# A nanobody on the helix and strand of a BolA-like protein

Our target is a BolA-like protein from the fungal family Kickxellaceae, possibly just one domain of it, and our binder is a nanobody.

Target sequence: MVTADEIESLIQTNIGDIHKIQIEDVSGGCGSMFNVMIVSDKFKGLMRLKQHKLVHQALGDKMKELHALTLKLYTEEQYQKTVSESAEAADKSQ

Starting nanobody: EVQLVESGGGLVQAGESLRLSCAASGSLSSVYMIGWYRQPPGKQREGVAAIVRDRTINYAESVKGRFAISKANAKNTVYLQMNSLRPEDTAVYYCKVREGFFYYWGQGTQVTVSS

Predicted structure:
């Protein structure tokens, strides 16, 4: 069983430069299935597969306890683009 | 908004100890995550230690058994006790806190470990 606090501490320690992180247990509190969104420039210049590998390495042995892990990984620039597009879409709907 | 000021850095010999302090301008009792980070000369900033909800602590593998993170809520201060220092621990050390969805960094303190 893994907790969101454990995931936070591992990511904050083993990746480090975190601009934003959101962690949701989607297993009803059982700690086996998580949605994780991470914004970090540690992902800059990496292909998607390598970005996922960084997160898996950061979680280490806790990966063995997970049945599912869904990742949304962004650089800060990529994340800011999503924020700007949401604001632009909201503005146009008026 | 939380302002953070690191102190306690300096020049020491290998094998010696240092204690870093990170003084916060506001209460640390409501923060979710507190961490120490370092940037060695010519390298990217890397994690050293993090504590989440005052309960869950992780250390980078390179410092396990030598470094200890702690928090004194009454003093609004975070500490990093660094024992058995090595030349590779030379870096600018930063503290970081998370309060809600906001992250706050200190400006850093230099630690230099000579052989």
């Amino acid at each position: 069983m893994v907790t969101a606090d454990e995931i936070e501490s591992l990511i904050q320690t083993n990746i480090g430069d975190i601009h934003k992180i959101q962690i949701e247990d989607v297993s009803g509190g059982c700690g086996s299935m998580f949605n994780v969104m991470i914004v970090s420039d540690k992902f800059k210049g990496l292909m998607r597969l390598k970005q996922h590998k960084l997160v898996h390495q950061a979680l280490g042995d806790k990966m063995k306890e997970l049945h599912a892990l869904t990742l949304k990984l962004y650089t800060e620039e990529q994340y800011q683009k999503t924020v700007s597009e949401s604001a632009e879409a909201a503005d146009k709907s008026q | 908004e939380v302002q953070l000021v690191e102190s306690g850095g300096g020049l020491v010999q290998a094998g010696e100890s240092l204690r870093l302090s990170c003084a916060a301008s506001g209460s640390l009792s409501s923060v979710y995550m507190i961490g120490w980070y370092r940037q060695p000369p010519g390298k990217q900033r890397e994690g050293v230690a993090a504590i989440v909800r005052d309960r869950t602590i992780n250390y980078a593998e390179s410092v396990k058994g030598r470094f200890a993170i702690s928090k004194a809520n009454a003093k609004n201060t975070v500490y990093l006790q660094m024992n058995s220092l090595r030349p590779e621990d030379t870096a600018v050390y930063y503290c970081k806190v998370r309060e809600g969805f906001f992250y706050y960094w200190g400006q850093g303190t230099q630690v230099t470990v000579s052989s």

Every structure here is modelled, and every effect on binding is computed from those models rather than measured. Numbering runs sequentially along each chain, without an antibody scheme.

The nanobody starts out lying along a target helix that presents Asp5, Glu6, Glu8, Ser9, Gln12 and Thr13. Its Tyr32 and Arg53 meet Asp5, Val52 and Asn58 rest on the helix, and Arg98 forms a salt bridge with Glu8. Binder Tyr37 and Lys96 both hydrogen-bond to Gln12. Beyond the helix, framework Arg45 pairs with the target's Asp17, and Tyr103 of CDR3 leans on a target strand at His19 and Lys20.

## The helix face and its borders

We begin with V52N, N58T and R98Y, which together are predicted to impair binding severely. Binder Val52 had packed on the helix, Asn58 had hydrogen-bonded to the target's Ser9, and Arg98 had paired with its Glu8. The mutant has no reliable docked position, so we cannot say which loss matters most.

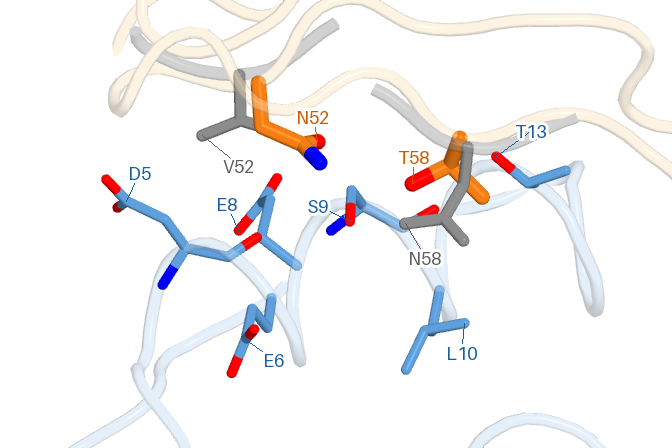
N58T and V52N laid onto the earlier pose near target Asp5, Glu8, Ser9 and Thr13, with old side chains gray, new ones orange and target residues blue. In every panel, a dashed line is a polar contact in that particular model; a bond that most other predictions lack is treated as absent in the text.

A50V, in CDR2, is predicted to improve binding greatly. Alanine only grazed the target's Ser9, Gln12 and Thr13, whereas valine packs against all three. Its extra methyl groups probably fill a gap, since even polar residues offer carbon surfaces to pack on. We keep Val50.

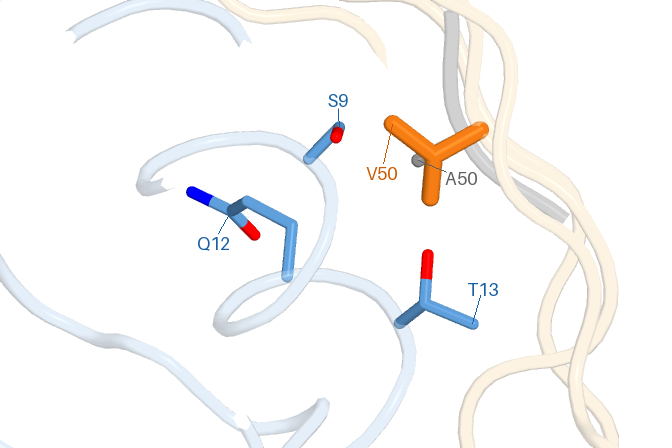
A50V beside target Ser9, Gln12 and Thr13.

Next is Y103A, which is expected to hurt. In the best design so far, this tyrosine hydrogen-bonds to the target's Gln12 and packs on His19. Alanine makes no lasting contact, and a new bond from binder Asn58 to target Thr13 apparently does not compensate.

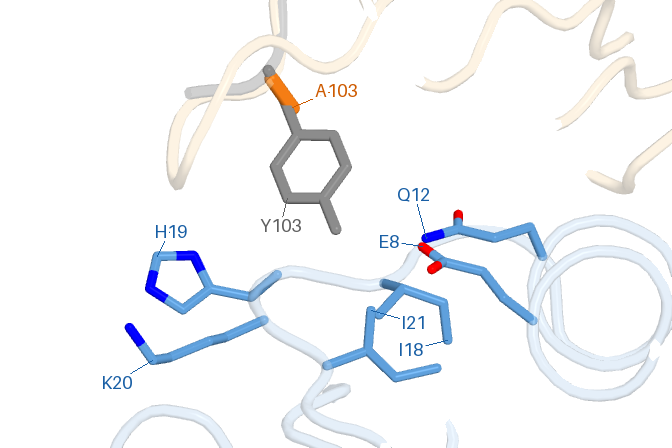
Y103A near target Gln12, His19 and Lys20.

With Y32E, N58Y and Y59R, the prediction is for much weaker binding, and no pose can be trusted. Binder Tyr32 had bonded to target Asp5, Asn58 had packed on Ser9, Leu10 and Thr13, and Tyr59 had just brushed Thr13. A bulky ring at 58 might crowd the helix, but the mutations cannot be separated.

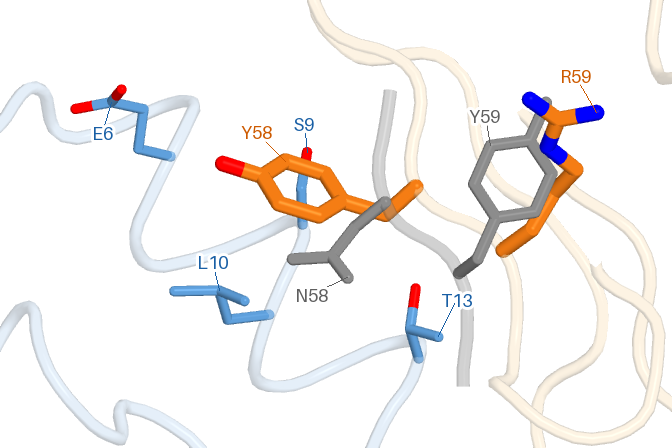
N58Y and Y59R near target Ser9, Leu10 and Thr13.

R53N with T56V is expected to help. At binder position 53, a salt bridge to the target's Asp5 becomes a neutral hydrogen bond. Val56 packs on Asp5 and Glu6 as threonine did, with a methyl in place of the hydroxyl, and binder Asn58 gains a bond to Thr13. The credit could lie with either mutation, and both go forward.

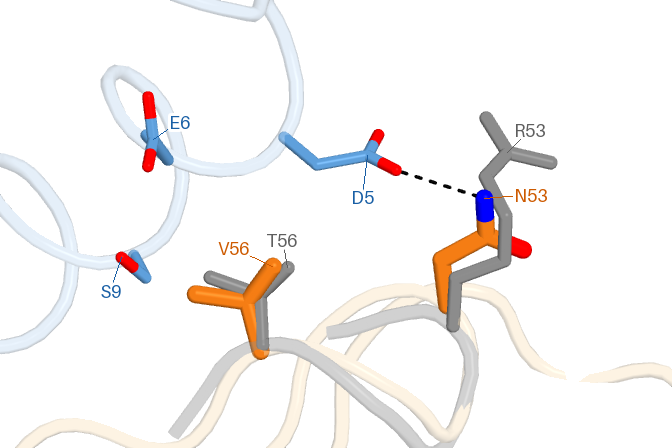
T56V and R53N against target Asp5, Glu6 and Ser9.

## Around Gln12 and along the helix

K96G, on its own, is predicted to impair binding sharply. The lysine's amino group bonded to the target's Gln12 and to the backbone of Gly16 and Ile18, and glycine reaches none of them. Binder Tyr37 also loses part of its hold on Gln12. In this version of CDR3, the lysine seems to secure the end of the helix.

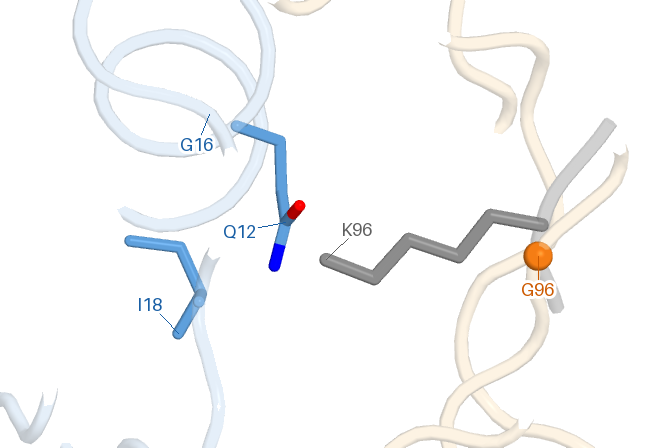
K96G beside target Gln12, Gly16 and Ile18.

The combination S29A, V50A and N53S is expected to hurt. Binder position 29 has no regular contact either way, and Ser53 keeps the hydrogen bond to target Asp5 but loses the packing. Ala50 again scarcely reaches the helix, a likely contributor given what valine achieved alone.

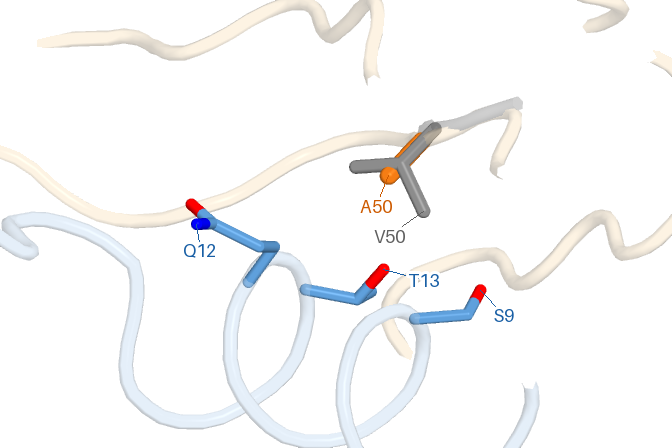
V50A facing target Ser9, Gln12 and Thr13.

For N53D, K96H and R98Y, we get a large predicted loss and no dependable pose. Binder Asn53 had bonded to target Asp5, Lys96 to Gln12, and Arg98 to Glu8. Adding an acid while removing two positive charges plausibly suits this acidic helix poorly.

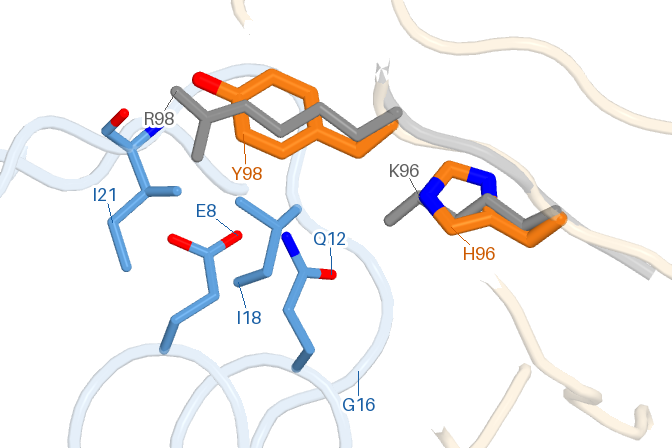
R98Y and K96H laid onto the earlier pose near target Glu8, Gln12, Gly16 and Ile18.

M33L, V52N and N58S are expected to hurt badly, again leaving the placement uncertain. Binder Met33 had packed on the target's Gln12, Val52 on Asp5, Glu8 and Ser9, and Asn58 had bonded to Thr13. This mutant shares V52N with our first, which casts suspicion on a polar group there without proving the case.

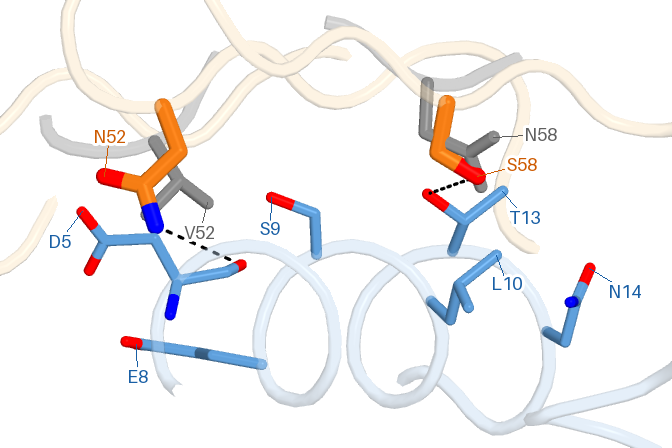
V52N and N58S near target Asp5, Glu8, Ser9 and Thr13.

Now take Y32V, V50E and N58R, predicted to impair binding heavily. No convincing complex emerges. The binder gives up the tyrosine that bonded to target Asp5 and puts charges where Val50 and Asn58 fitted against Ser9 and Thr13. Burying those charges could be costly.

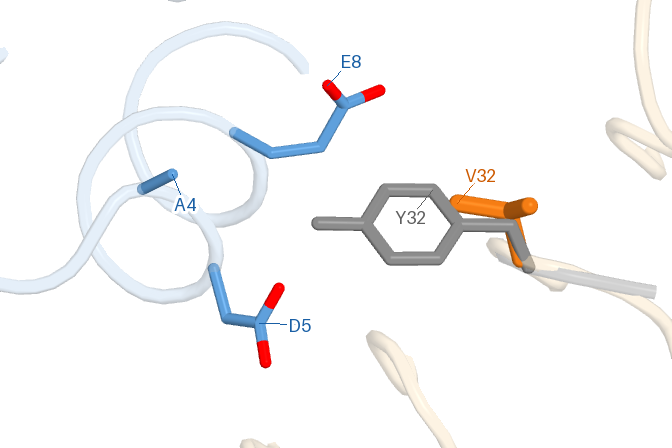
Y32V laid onto the earlier pose near target Ala4, Asp5 and Glu8.

Pairing N53K with K96S is also expected to hurt a great deal. Binder Lys53 packs on the target's Asp5 but forms neither a hydrogen bond nor a salt bridge. Ser96 falls short of the target, and binder Tyr37 and Val50 lose packing on Gln12, echoing the loosening we saw with K96G.

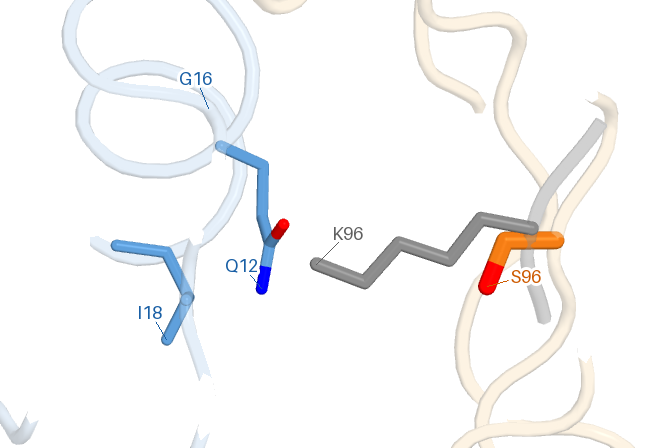
K96S beside target Gln12, Gly16 and Ile18.

Y32F and V50N bring a steep drop in predicted binding. Phe32 still packs on the target's Asp5 and Glu8 but has no hydroxyl to bond with. Asn50 makes new hydrogen bonds to Ser9 and Thr13, yet stops packing on Gln12 and Thr13. Such bonds may only replace ones to water, repaying little of the lost fit.

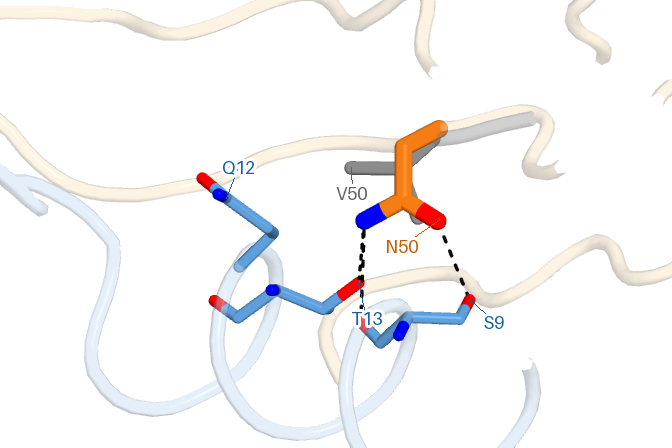
V50N against target Ser9, Gln12 and Thr13.

Together, Y32P, V56P and F101Y are predicted to impair binding strongly. Pro32 leaves the target, and Tyr101 only skims its Lys20. Pro56 extends its contacts to Ser9, but binder Arg55 loses a salt bridge to Asp5 and Asn58 its bond to Thr13. Proline's rigid backbone may be disturbing the loops.

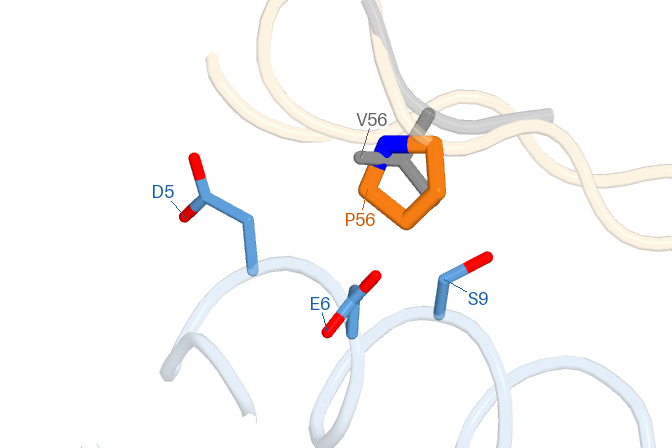
V56P near target Asp5, Glu6 and Ser9.

Y32K, V50A and V56T are expected to hurt considerably. Lys32 finds no stable partner despite the target's nearby acids, and Thr56 packs much as valine did. Ala50 reopens the gap over Ser9, Gln12 and Thr13, while binder Tyr37 stops packing on Gln12.

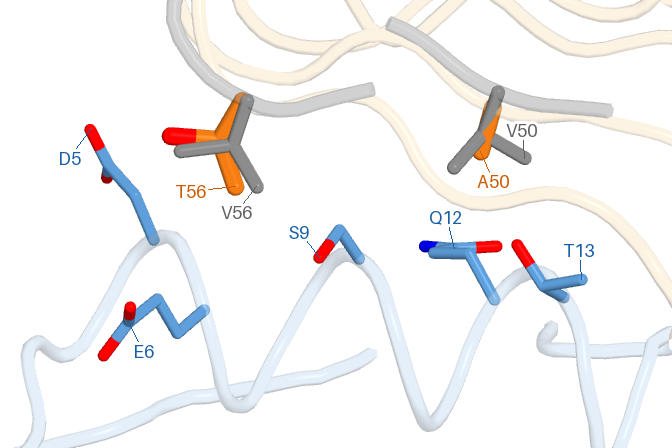
V56T and V50A along target Asp5, Glu6, Ser9, Gln12 and Thr13.

## CDR3 and the strand from His19 to Gln22

K96G, F102T and Y103A, made together, are predicted to improve binding. Gly96 still gives up the lysine's bonds. But Thr102 hydrogen-bonds to the target's Lys20, where phenylalanine had no consistent contact, and Ala103 bonds backbone to backbone with His19. Binder Met33 and Arg98 also gain packing on Glu8.

Remember that K96G and Y103A were each unfavorable alone. Removing these large side chains together may let CDR3 settle along the strand, as in a β-sheet, though we cannot separate that from the contribution of Thr102. All three are carried forward.

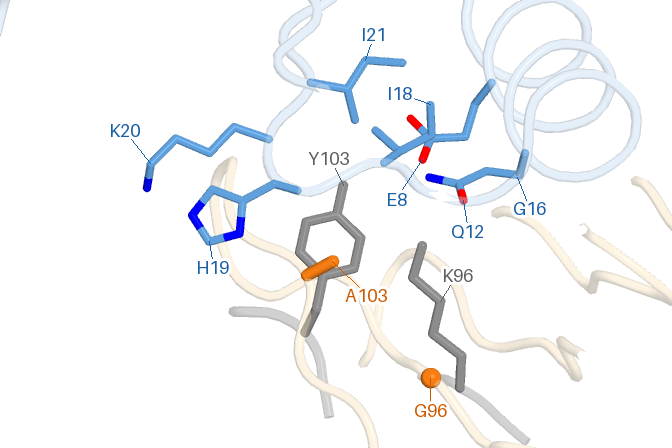
Y103A and K96G near target Gln12, Gly16, Ile18, His19 and Lys20.

Y32D with A103F is expected to hurt. Asp32 drops the tyrosine's contacts with the target's Asp5 and Glu8. Phe103 keeps the backbone bond to His19 and packs more widely, from Gln12 to Ile21. The ring might crowd the site, or the aspartate might be repelled by the helix, and the contacts do not decide between them.

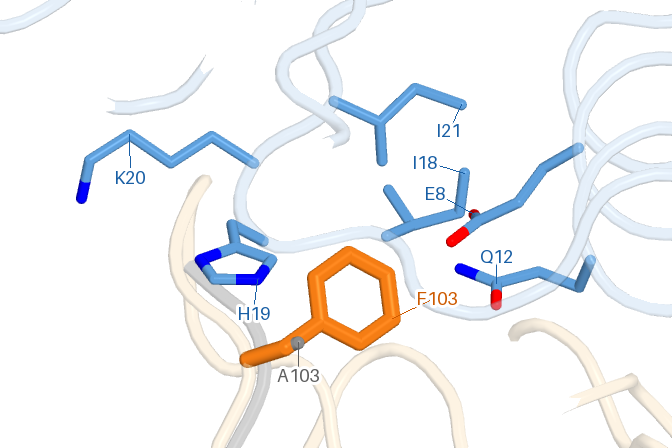
A103F among target Gln12, Ile18, His19, Lys20 and Ile21.

R98Y with F101N is predicted to impair binding drastically, with no credible pose. Binder Arg98 had spanned helix and strand, pairing with target Glu8 and packing on Ile21. Phe101 had bonded to the backbone of Ile21 and packed on Gln22. Both mutations therefore disturb the way CDR3 is seated.

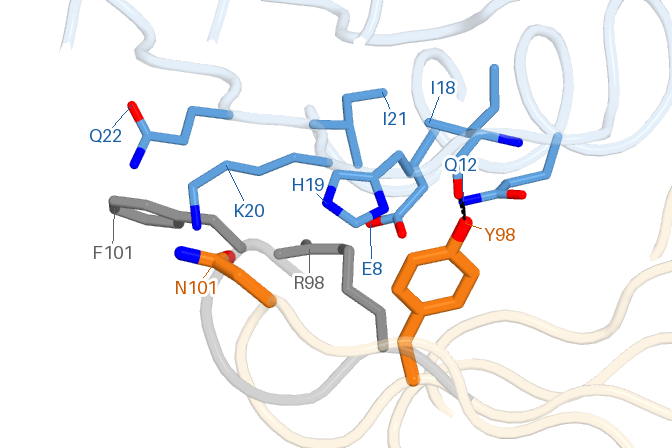
R98Y and F101N near target Glu8, Ile21 and Gln22.

The set Y32E, I34V and F101L is expected to help. Glu32 loses the tyrosine's contacts, position 34 stays off the target, and Leu101 preserves the backbone bond to target Ile21 and the packing on Gln22. Elsewhere, binder Val56, Asn58 and Trp105 gain packing on Glu6, Ser9 and Asp17, respectively. The mutated residues' own contacts do not explain the gain, but Tyr32 is evidently dispensable here. We keep all three.

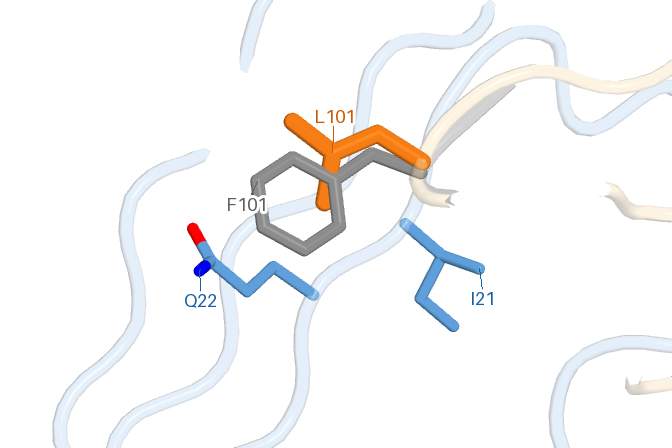
F101L beside target Ile21 and Gln22.

V50N, Y59H and L101S give much poorer predicted binding and no trustworthy pose. Binder Tyr59 had hardly reached the target, while Val50 packed on its helix and Leu101 on its Gln22. Making both of those nonpolar contacts polar is a plausible cause.

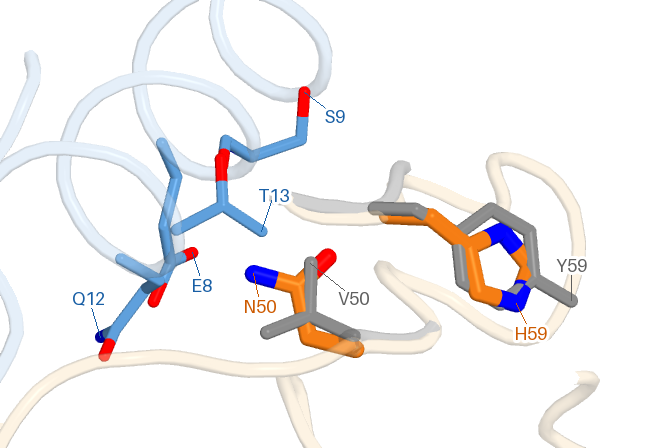
V50N and Y59H laid onto the earlier pose near target Ser9, Gln12 and Thr13.

## What this surface asks of a binder

The best design overall carries Y32E, I34V, A50V, R53N, T56V, K96G, F101L, F102T and Y103A. Its interface is modelled with confidence, and it is predicted to bind far better than the start.

Its sequence: EVQLVESGGGLVQAGESLRLSCAASGSLSSVEMVGWYRQPPGKQREGVAVIVNDRVINYAESVKGRFAISKANAKNTVYLQMNSLRPEDTAVYYCGVREGLTAYWGQGTQVTVSS

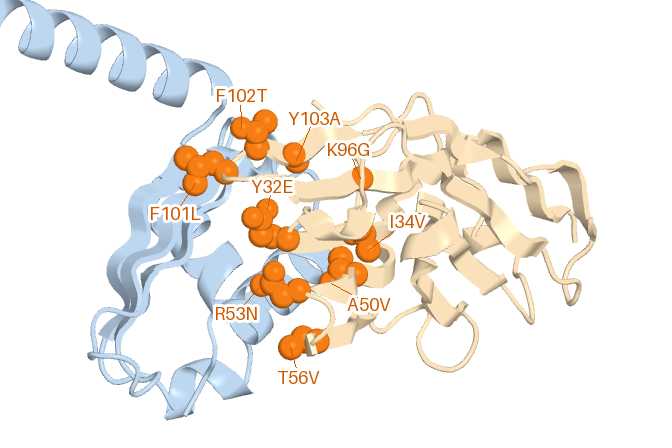
The whole final complex, with the target pale blue, the binder pale orange and side chains that differ from the start as orange spheres.

On the helix, the predictions favor compact nonpolar side chains. The clearest case is binder Val50 over the target's Ser9, Gln12 and Thr13, flanked by Met33, Val52 and Val56. Polar partners complete the fit: binder Asn53 and Arg55 for Asp5, Arg98 for Glu8, Tyr37 for Gln12, Asn58 for Thr13, and Arg45 for Asp17.

On the strand, they favor backbone pairing from binder positions 101 and 103 to the target's Ile21 and His19. Leucine at 101, threonine at 102 and alanine at 103 suit this arrangement, together with glycine at 96.

They argue against shrinking binder position 50 or making it polar, and against shortening Lys96 unless the rest of CDR3 changes with it. Every mutant that replaced Val52, Asn58 or Arg98 lost its reliable pose, though always alongside other mutations, so those residues are best left in place.